Scientist: How does a nanobody hold a target face built from helices, where a greasy strip of leucines lies among both acidic and basic side chains? It has to cover the strip and also place its charges beside the opposite ones. The target is the lysozyme inhibitor LprI N-terminal domain-containing protein from Aeromonas.
Target sequence: MVFTLLFSLHANAAFSAKESKELALINSQHEAKLIDAEKSFSNSVKEAIDNDPDKKDTILTLKKSWDEFIKAKCDLEVFESKGTDAETAELSNCLVNEYTNAEKYFEHILP
Starting nanobody, the first parent: EVQLVESGGGVVQPGGSLRLSCVASRIDDDLKFMAWYRQTPGNQRDWLATIFGDWFTFYADSVKGRFTVSRDNAKNTVYLQMNSLRPEDTALYYCRDTYDDYWGQGTLVTVSS

This is the structural model for those sequences.
């Protein structure tokens, strides 16, 4: 009984070391891409403010609205994958794409 | 410069729960990307969970369904709720600001019968 319970819990709690390592690597790669995309967007916002400080409040209002838009759009796009193994990858990809598009807008309006 | 201080570690029996806290001393910009890691002696730090903003969370498969990351922006605090703890969860737990790459000093969690 104890061996069966421990064996069952151990099997349920842990994949093979190779499978667990591969899944952890994939998830960390999604995080890194998202951090990079969000940093690039935040830096482009900062550069836009530095280039035209008189527009700071308007730019920050746009940034806030864009962050809210991205969250809502990506929540909708991944609605069917919530709670599945695909959720993290799909949400990360959506967010990366949206922050990349937002960055391109701010780069476009710089001189 | 931000400093991160973890707390809430301790000794717990298998099947038990703990909630870890990570308090930021100040925010230079904001705490957009906060993560939890753990480390056993002689091993690299293993990523466990990340929270982006206050709503988007990622989990390592080894803890998905058992651990929950959350935050309270008014308190500059990130939490790790750990349920259904197992002996293999015994480790030194770190929080990290992955945006600016700052680490806390860690809090020890021991799961033993």
């Amino acid at each position: 009984m104890v061996f069966t319970l421990l064996f069952s819990l151990h099997a349920n709690a842990a994949f093979s070391a190779k499978e667990s390592k591969e899944l952890a690597l994939i998830n960390s790669q999604h995080e890194a891409k998202l951090i990079d995309a969000e940093k690039s967007f935040s830096n482009s916002v900062k550069e836009a403010i530095d280039n035209d400080p008189d527009k700071k409040d308007t730019i920050l209002t746009l940034k806030k609205s864009w962050d809210e838009f991205i969250k809502a759009k990506c929540d909708l796009e991944v609605f069917e994958s919530k709670g599945t193994d695909a959720e993290t990858a799909e949400l990360s990809n959506c967010l990366v794409n949206e922050y990349t598009n937002a960055e391109k807008y701010f780069e476009h309006i710089l001189p | 410069e931000v400093q991160l201080v973890e707390s809430g570690g301790g000794v717990v029996q298998p099947g038990g729960s703990l909630r870890l806290s990570c308090v930021a001393s100040r925010i230079d910009d904001d705490l957009k990307f906060m993560a939890w890691y753990r480390q056993t002696p002689g091993n690299q730090r293993d990523w466990l969970a990340t929270i982006f903003g206050d709503w988007f969370t990622f989990y390592a498969d080894s803890v998905k369904g058992r651990f929950t990351v959350s935050r309270d922006n008014a308190k500059n605090t990130v939490y790790l709720q750990m349920n259904s703890l197992r002996p293999e969860d015994t480790a030194l737990y770190y929080c990290r600001d992955t945006y600016d790459d700052y680490w806390g000093q860690g809090t020890l969690v021991t799961v033993s019968s």

Colleague: The structures and the binding outcomes alike are computational: a model predicts how each variant fares at the interface, and nothing is measured in a laboratory. Whether any of these designs really binds is unknown. Numbering simply counts along each chain shown, not by an antibody scheme. The target's strip includes Leu34, Leu91 and Leu95. Around it sit the acids Glu31, Glu38 and Asp67 and the lysines Lys39, Lys63 and Lys71.

Scientist: Start in CDR2 with F56K, which swaps an aromatic ring for a charged chain. How does it compare with the parent?

Colleague: It probably underperforms the parent by a wide margin, so the parent stays. Phe56 lies against the target's Leu34, Leu91, Ser92 and Leu95. With Lys56 the model finds no placement it can trust, so there are no new contacts to read. A likely reason is that a charged chain suits this mostly apolar patch poorly.

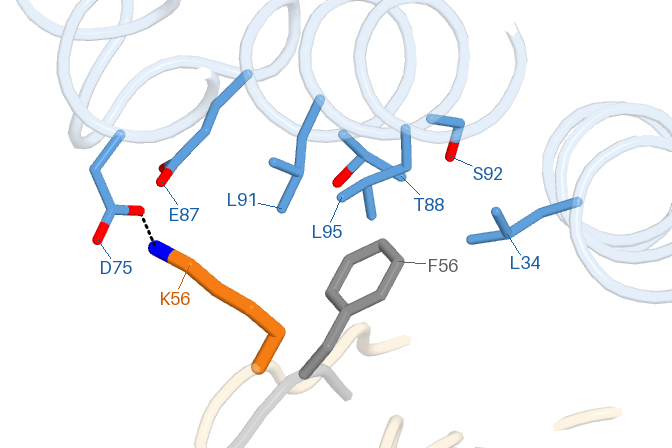
F56K in close-up, old side chain gray, new one orange, and target residues blue, including Leu34, Leu91 and Leu95. The close-ups each come from a single predicted structure, whose polar contacts are dashed; some don't hold up in repeat predictions, and the text doesn't count them.

Scientist: Two CDR2 replacements come together next, F52L/F58G. Do they tend to improve or spoil binding?

Colleague: They tend to spoil it, with a large predicted loss, and the parent is kept. Phe52 touches the target's Leu34, Glu38, Leu95 and Tyr99, while Phe58 rests on Thr88. The variant gives no dependable pose. Both replacements remove an aromatic ring, which may be the trouble, but the pair can't say which one matters more.

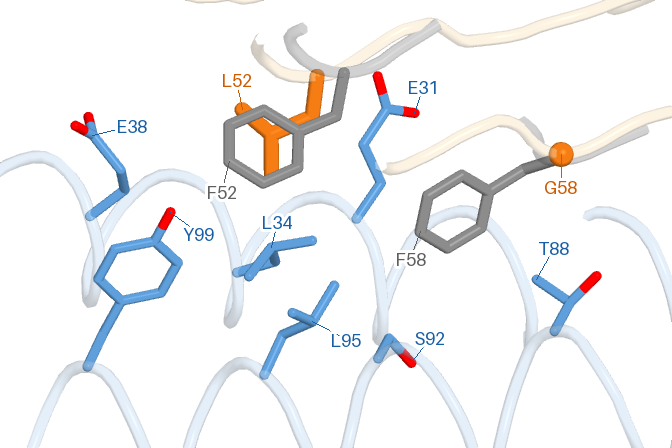
F52L and F58G in close-up, with target residues including Leu34, Glu38, Thr88, Leu95 and Tyr99.

Scientist: What verdict for K32R/Y99H, one replacement in CDR1 and one in CDR3?

Colleague: Favourable; predicted binding goes up, and this variant becomes the parent. Lys32 pairs with the target's Glu38 and hydrogen-bonds to Ser42. Arg32 keeps the Glu38 salt bridge, adds one to Asp67 and hydrogen-bonds to the target's Tyr99, though the target's Lys63 is still an unhelpful positive neighbour. The binder's own Tyr99 gives up hydrogen bonds to Glu38 and Lys39 on becoming His99, which still rests on Lys39. The second acidic partner may explain the gain, but the two replacements aren't separated here.

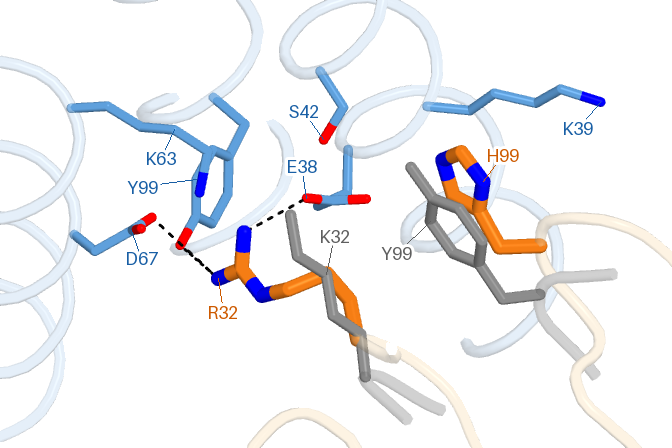
K32R and Y99H in close-up, with the target's Glu38, Lys39, Ser42, Lys63, Asp67 and Tyr99.

Scientist: Back in CDR2, F56H/Y59K. Does that weaken or strengthen the grip?

Colleague: Weakens it, heavily, by prediction; the K32R/Y99H design remains the parent. There, Phe56 reaches Thr88 as well as Leu34, Leu91, Ser92 and Leu95, and the backbone of Tyr59 hydrogen-bonds to the target's Asn27. The variant has no trustworthy pose. Histidine is more polar than phenylalanine, which may suit the leucines less, but Y59K could share the blame.

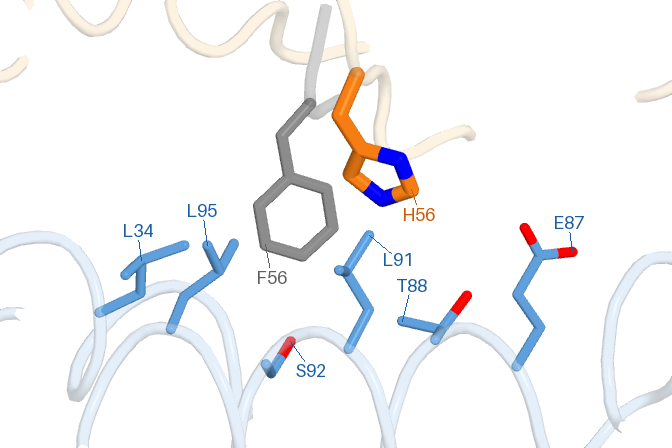
F56H in close-up, with target residues including Leu34, Thr88, Leu91, Ser92 and Leu95.

Scientist: F56W keeps an aromatic ring at that position. Does it make a weaker binder?

Colleague: Yes, a much weaker one by prediction, and the parent is unchanged. Phe56 has the same five target neighbours as before, and Trp56 leaves the model without a reliable placement. Being aromatic evidently isn't enough in this prediction. The bulkier tryptophan may simply not fit, though without a pose that stays a guess.

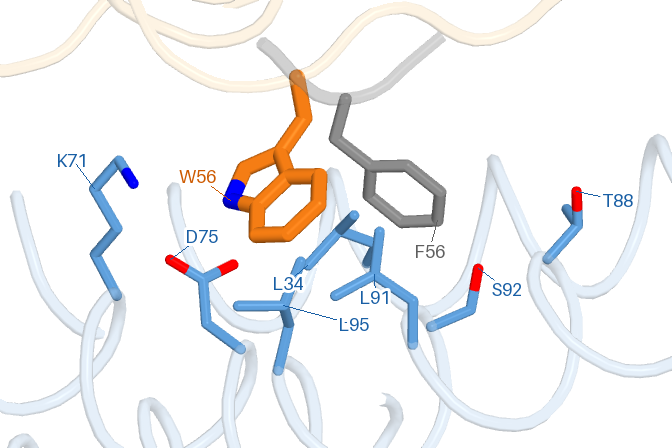
F56W in close-up, with target residues including Leu34, Thr88, Leu91, Ser92 and Leu95.

Scientist: Now F52V alone, a smaller apolar side chain in CDR2. How does it rate against the parent?

Colleague: It probably falls far short of the parent, which is retained. Phe52 covers the target's Leu34, Glu38, Leu95 and Tyr99, and Val52 yields no pose worth reading. Valine is still apolar, so the likelier problem is lost size and aromatic surface.

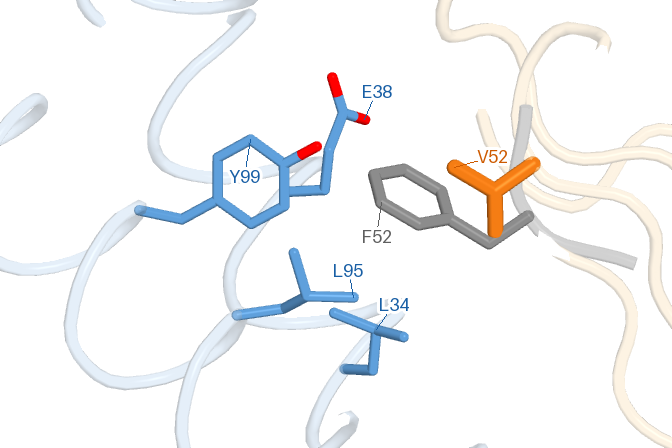
F52V in close-up, with the target's Leu34, Glu38, Leu95 and Tyr99.

Scientist: In CDR3, T98R puts a long positive chain where a short polar one was. Does it tend to improve or spoil binding?

Colleague: It tends to improve it, by prediction, so T98R is carried forward in the new parent. Thr98 has only a marginal contact with the target's Ile35. Arg98 lies properly against Ile35 and forms a salt bridge with Glu31. Elsewhere, the binder's Asp30 loses its salt bridge to Lys63, and Trp47 moves off Glu31. Arginine's charge opposite Glu31 plausibly outweighs those losses.

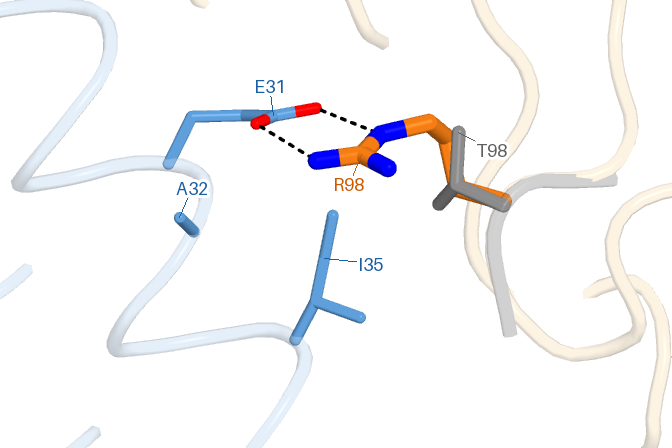
T98R in close-up, with the target's Glu31, Ala32 and Ile35.

Scientist: What verdict for R32D, which reverses the charge in CDR1?

Colleague: Unfavourable; predicted binding drops sharply, and the parent stands. Arg32 bridges the target's Glu38 and Asp67. The Asp32 variant has no dependable pose, but a negative side chain would be expected to repel those two acids, whatever it might gain from nearby Lys63.

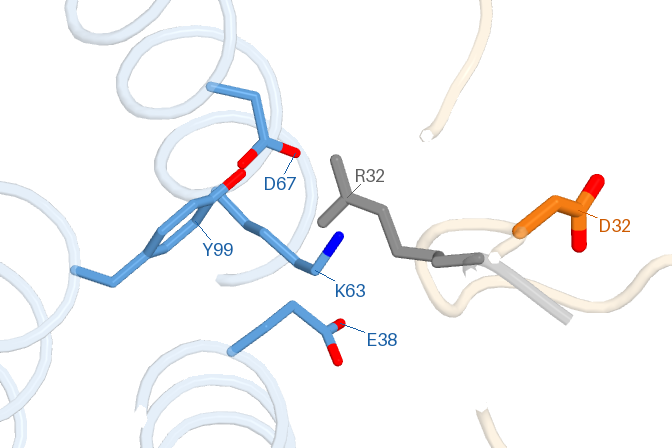
R32D in close-up, with the target's Glu38, Lys63, Asp67 and Tyr99.

Scientist: F56Y adds only a hydroxyl to the ring. Does it strengthen or weaken the grip?

Colleague: Weakens it, by prediction, clearly but less drastically than the other replacements at this position so far. The parent is kept. Tyr56 gains hydrogen bonds to the target's Asp75 and to the backbone of Lys71, and still touches Leu91 and Leu95. It loses Leu34, Thr88 and Ser92. Nearby, Trp55 trades Leu95 for Asp67, and Phe58 leaves His30 and Glu31. The new polar contacts probably don't repay the lost packing.

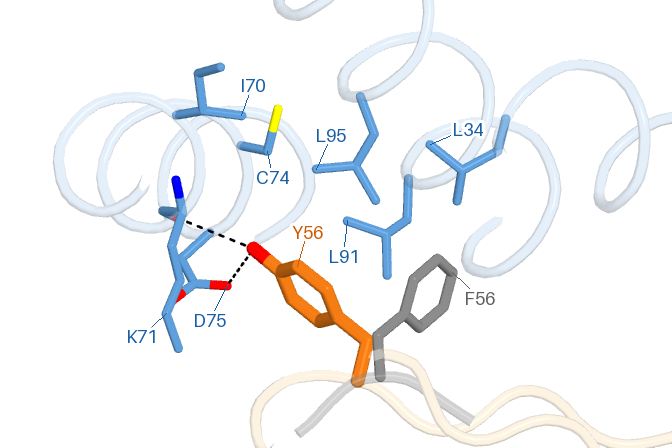
F56Y in close-up, with target residues including Leu34, Lys71, Asp75, Leu91 and Leu95.

Scientist: Does F58N, a small polar side chain in CDR2, make this a weaker binder?

Colleague: Yes, far weaker by prediction, so it isn't adopted. In the present parent, Phe58 lies across the target's His30, Glu31, Leu34, Thr88 and Ser92. Asn58 keeps only a faint contact with Thr88, and Arg32 also loses its packing against Glu38. The smaller side chain probably leaves too much of the surface uncovered.

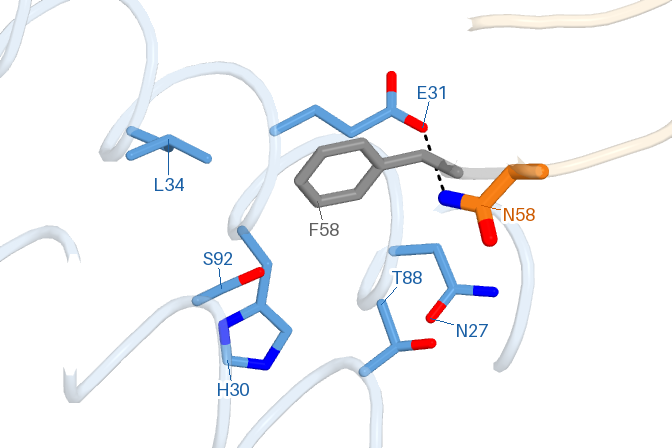
F58N in close-up, with target residues including His30, Glu31, Leu34, Thr88 and Ser92.

Scientist: R32I takes the charge out of CDR1 without reversing it. Where does that land against the parent?

Colleague: Probably well below it, so Arg32 stays. Ile32 still rests on the target's Glu38, but the salt bridges to Glu38 and Asp67 are gone. An apolar side chain can't pair with acids, and that is the likely cost.

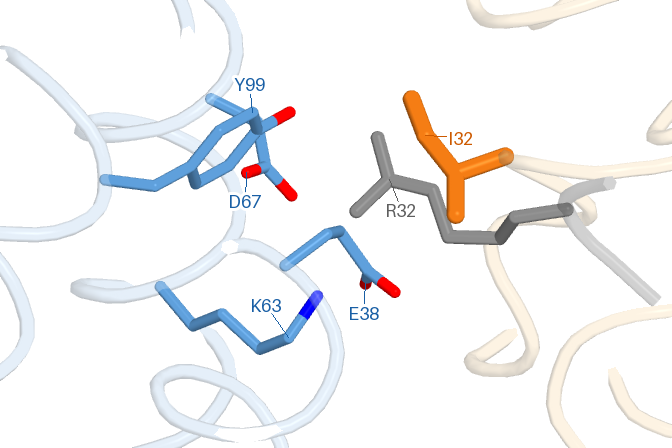
R32I in close-up, with the target's Glu38, Lys63, Asp67 and Tyr99.

Scientist: F33H/F58W joins a CDR1 replacement to one in CDR2. Does the pair tend to improve or spoil binding?

Colleague: It tends to spoil it, a plain predicted loss rather than a collapse, and the parent holds. His33 keeps Phe33's neighbours Leu34, Ile35 and Glu38, and adds contact with Glu31 and hydrogen bonds to both glutamates. Trp58 keeps Glu31 and Thr88 but gives up His30, Leu34 and Ser92. Asp61 gains a hydrogen bond to the target's Ser20, while Thr50 loses packing on Glu31 and Phe56 loses Leu34. Reduced packing in CDR2 may outweigh the new polar contacts, but the two replacements can't be judged separately.

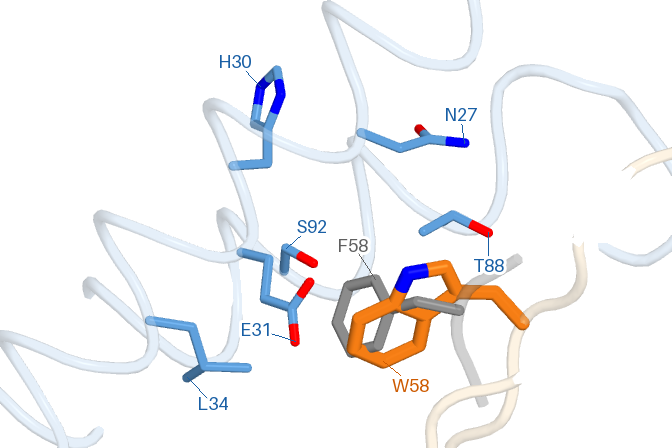
F58W in close-up, with target residues including His30, Glu31, Leu34, Thr88 and Ser92.

Scientist: H99Y restores the original tyrosine in CDR3, now beside Arg32 and Arg98. What verdict?

Colleague: Favourable; predicted binding goes up, and H99Y enters the parent. His99 rests on the target's Lys39 and makes a backbone hydrogen bond to it. Tyr99 keeps both and adds hydrogen bonds to Glu38 and Ser42. Asp61 also gains contact with Leu23. The added hydrogen bonds are the likely benefit. This also suggests that histidine wasn't the helpful half of K32R/Y99H, although the surroundings have changed since then.

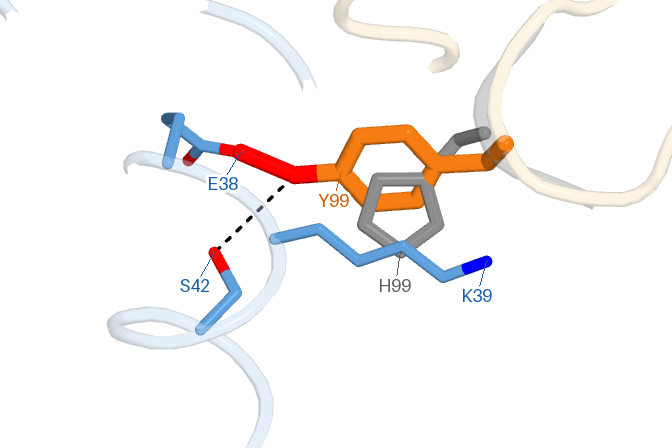
H99Y in close-up, with the target's Glu38, Lys39 and Ser42.

Scientist: R98Y puts an aromatic ring in place of the CDR3 arginine. Does the grip weaken or strengthen?

Colleague: Weakens it, severely, by prediction, and the parent keeps Arg98. That arginine pairs with the target's Glu31 and covers Ile35. Tyr98 comes with no reliable pose. Tyrosine has no positive charge to offer Glu31, which fits the loss.

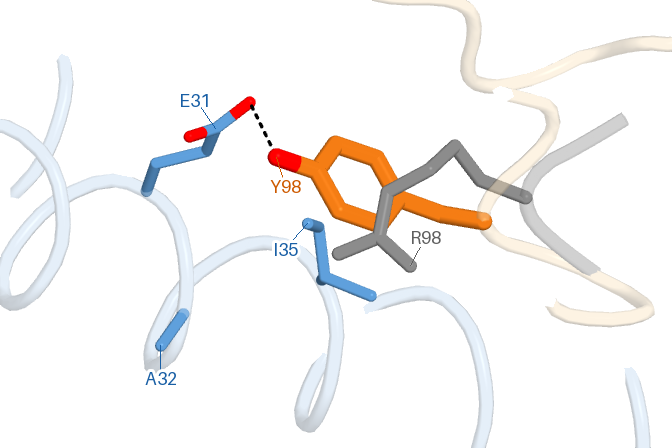
R98Y in close-up, with the target's Glu31, Ala32 and Ile35.

Scientist: Does F52H/R98H, with histidines in CDR2 and CDR3, make a weaker binder?

Colleague: Yes, much weaker by prediction, and it is set aside. Phe52 touches Glu38, Leu95 and the target's Tyr99. His52 keeps only Tyr99, with hydrogen bonds to it and to Lys63. His98 stays on Ile35 but swaps the Glu31 salt bridge for a hydrogen bond to Glu38. The whole binder also sits differently, so these contacts can't be compared one for one, nor the blame divided. Lost apolar cover and lost charge pairing may both contribute.

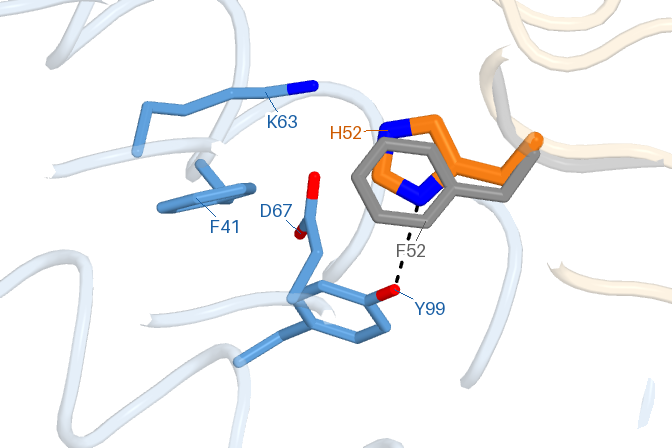
F52H in close-up, the old binder laid onto the new pose, with target residues including Lys63 and Tyr99.

Scientist: T50K sets a positive chain near Glu31 from CDR2. How does it measure up to the parent?

Colleague: It probably does far worse, so Thr50 remains. Thr50 packs against the target's Glu31 and hydrogen-bonds to it. Lysine's charge ought to suit that acid, yet the variant has no trustworthy pose, so the contacts don't explain the result. The longer chain may not fit.

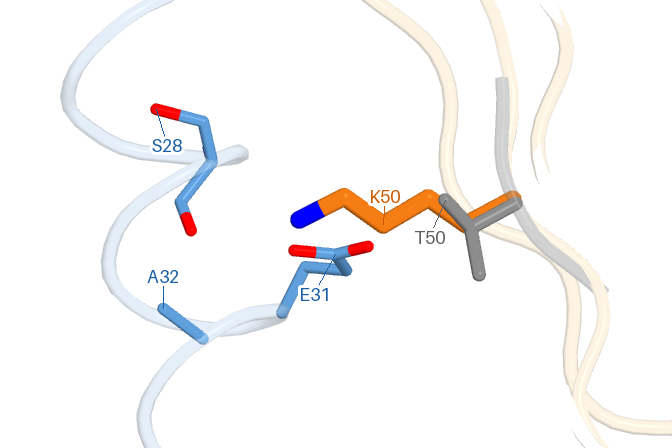
T50K in close-up, the variant laid onto the earlier design's pose, with the target's Ser28, Glu31 and Ala32.

Scientist: Y59W enlarges an aromatic side chain in CDR2. Does it tend to improve or spoil binding?

Colleague: It tends to improve it, by prediction, and Trp59 joins the parent. The contacts explain little. The backbone hydrogen bond to the target's Asn27 is the same with either residue, and the only listed gain is Trp55 reaching Leu91. A subtle shift in the loop is possible, but unproven.

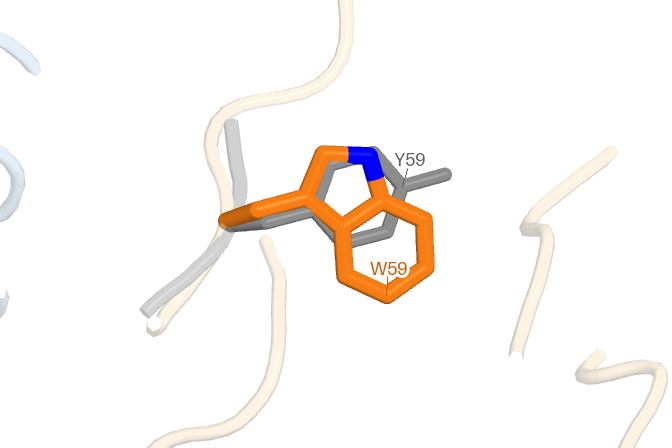
Y59W in close-up, with no target residue near enough to be drawn.

Scientist: And F56L, apolar but not aromatic? What verdict?

Colleague: Unfavourable; predicted binding falls steeply, and the parent keeps Phe56. Leu56 holds on to the target's Leu91 but loses Leu34, Thr88, Ser92 and Leu95. The smaller side chain probably covers too little of the patch.

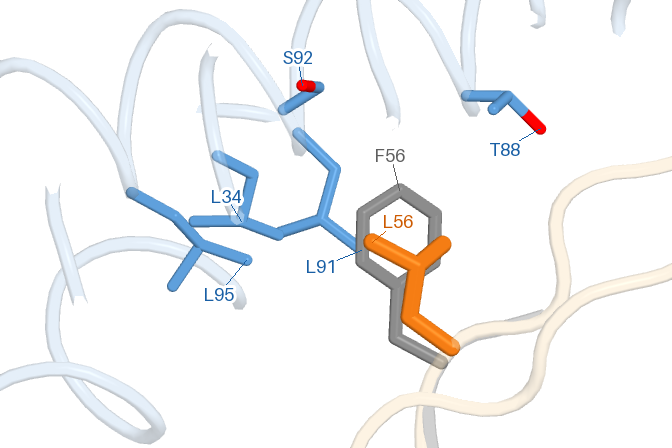
F56L in close-up, with the target's Leu34, Thr88, Leu91, Ser92 and Leu95.

Scientist: Which design stands at the end?

Colleague: The parent carrying K32R/T98R/Y59W, with Tyr99 as it was at the start. It is predicted to bind far better than the starting nanobody.
Final design: EVQLVESGGGVVQPGGSLRLSCVASRIDDDLRFMAWYRQTPGNQRDWLATIFGDWFTFWADSVKGRFTVSRDNAKNTVYLQMNSLRPEDTALYYCRDRYDDYWGQGTLVTVSS

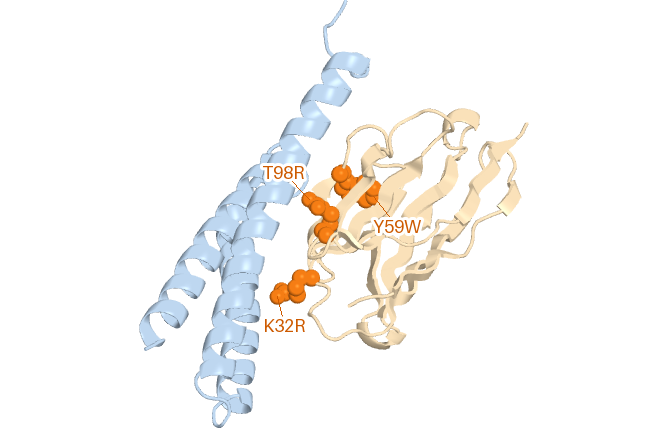
The whole final complex, target pale blue and binder pale orange, with side chains that differ from the start as orange spheres.

Scientist: So what does this target want from a binder?

Colleague: The predictions favor an aromatic CDR2 surface over the leucine strip, framed by positive charges facing the acids. At 56, phenylalanine is preferred to everything tried: lysine, tryptophan, tyrosine and leucine alone, and histidine alongside Y59K. At 52, keep phenylalanine; valine alone does badly, and leucine and histidine fail in combinations. At 58, phenylalanine also looks best. Asparagine alone is costly, while glycine and tryptophan were tried only in pairs.

Scientist: And the charged and polar positions?

Colleague: Position 32 needs a positive side chain for Glu38 and Asp67, so avoid aspartate or isoleucine. Arginine looks better than lysine there, though that swap was never isolated. Position 98 favors arginine, facing Glu31, over threonine or tyrosine. Position 99 favors tyrosine over histidine, at least beside Arg32 and Arg98. Keep threonine at 50 rather than lysine, and prefer tryptophan to tyrosine at 59, although the contacts don't show why. Phe33 is best left alone, on weaker evidence, since its only replacement came with F58W. Above all, a new hydrogen bond looks like a poor trade for lost packing on the leucines.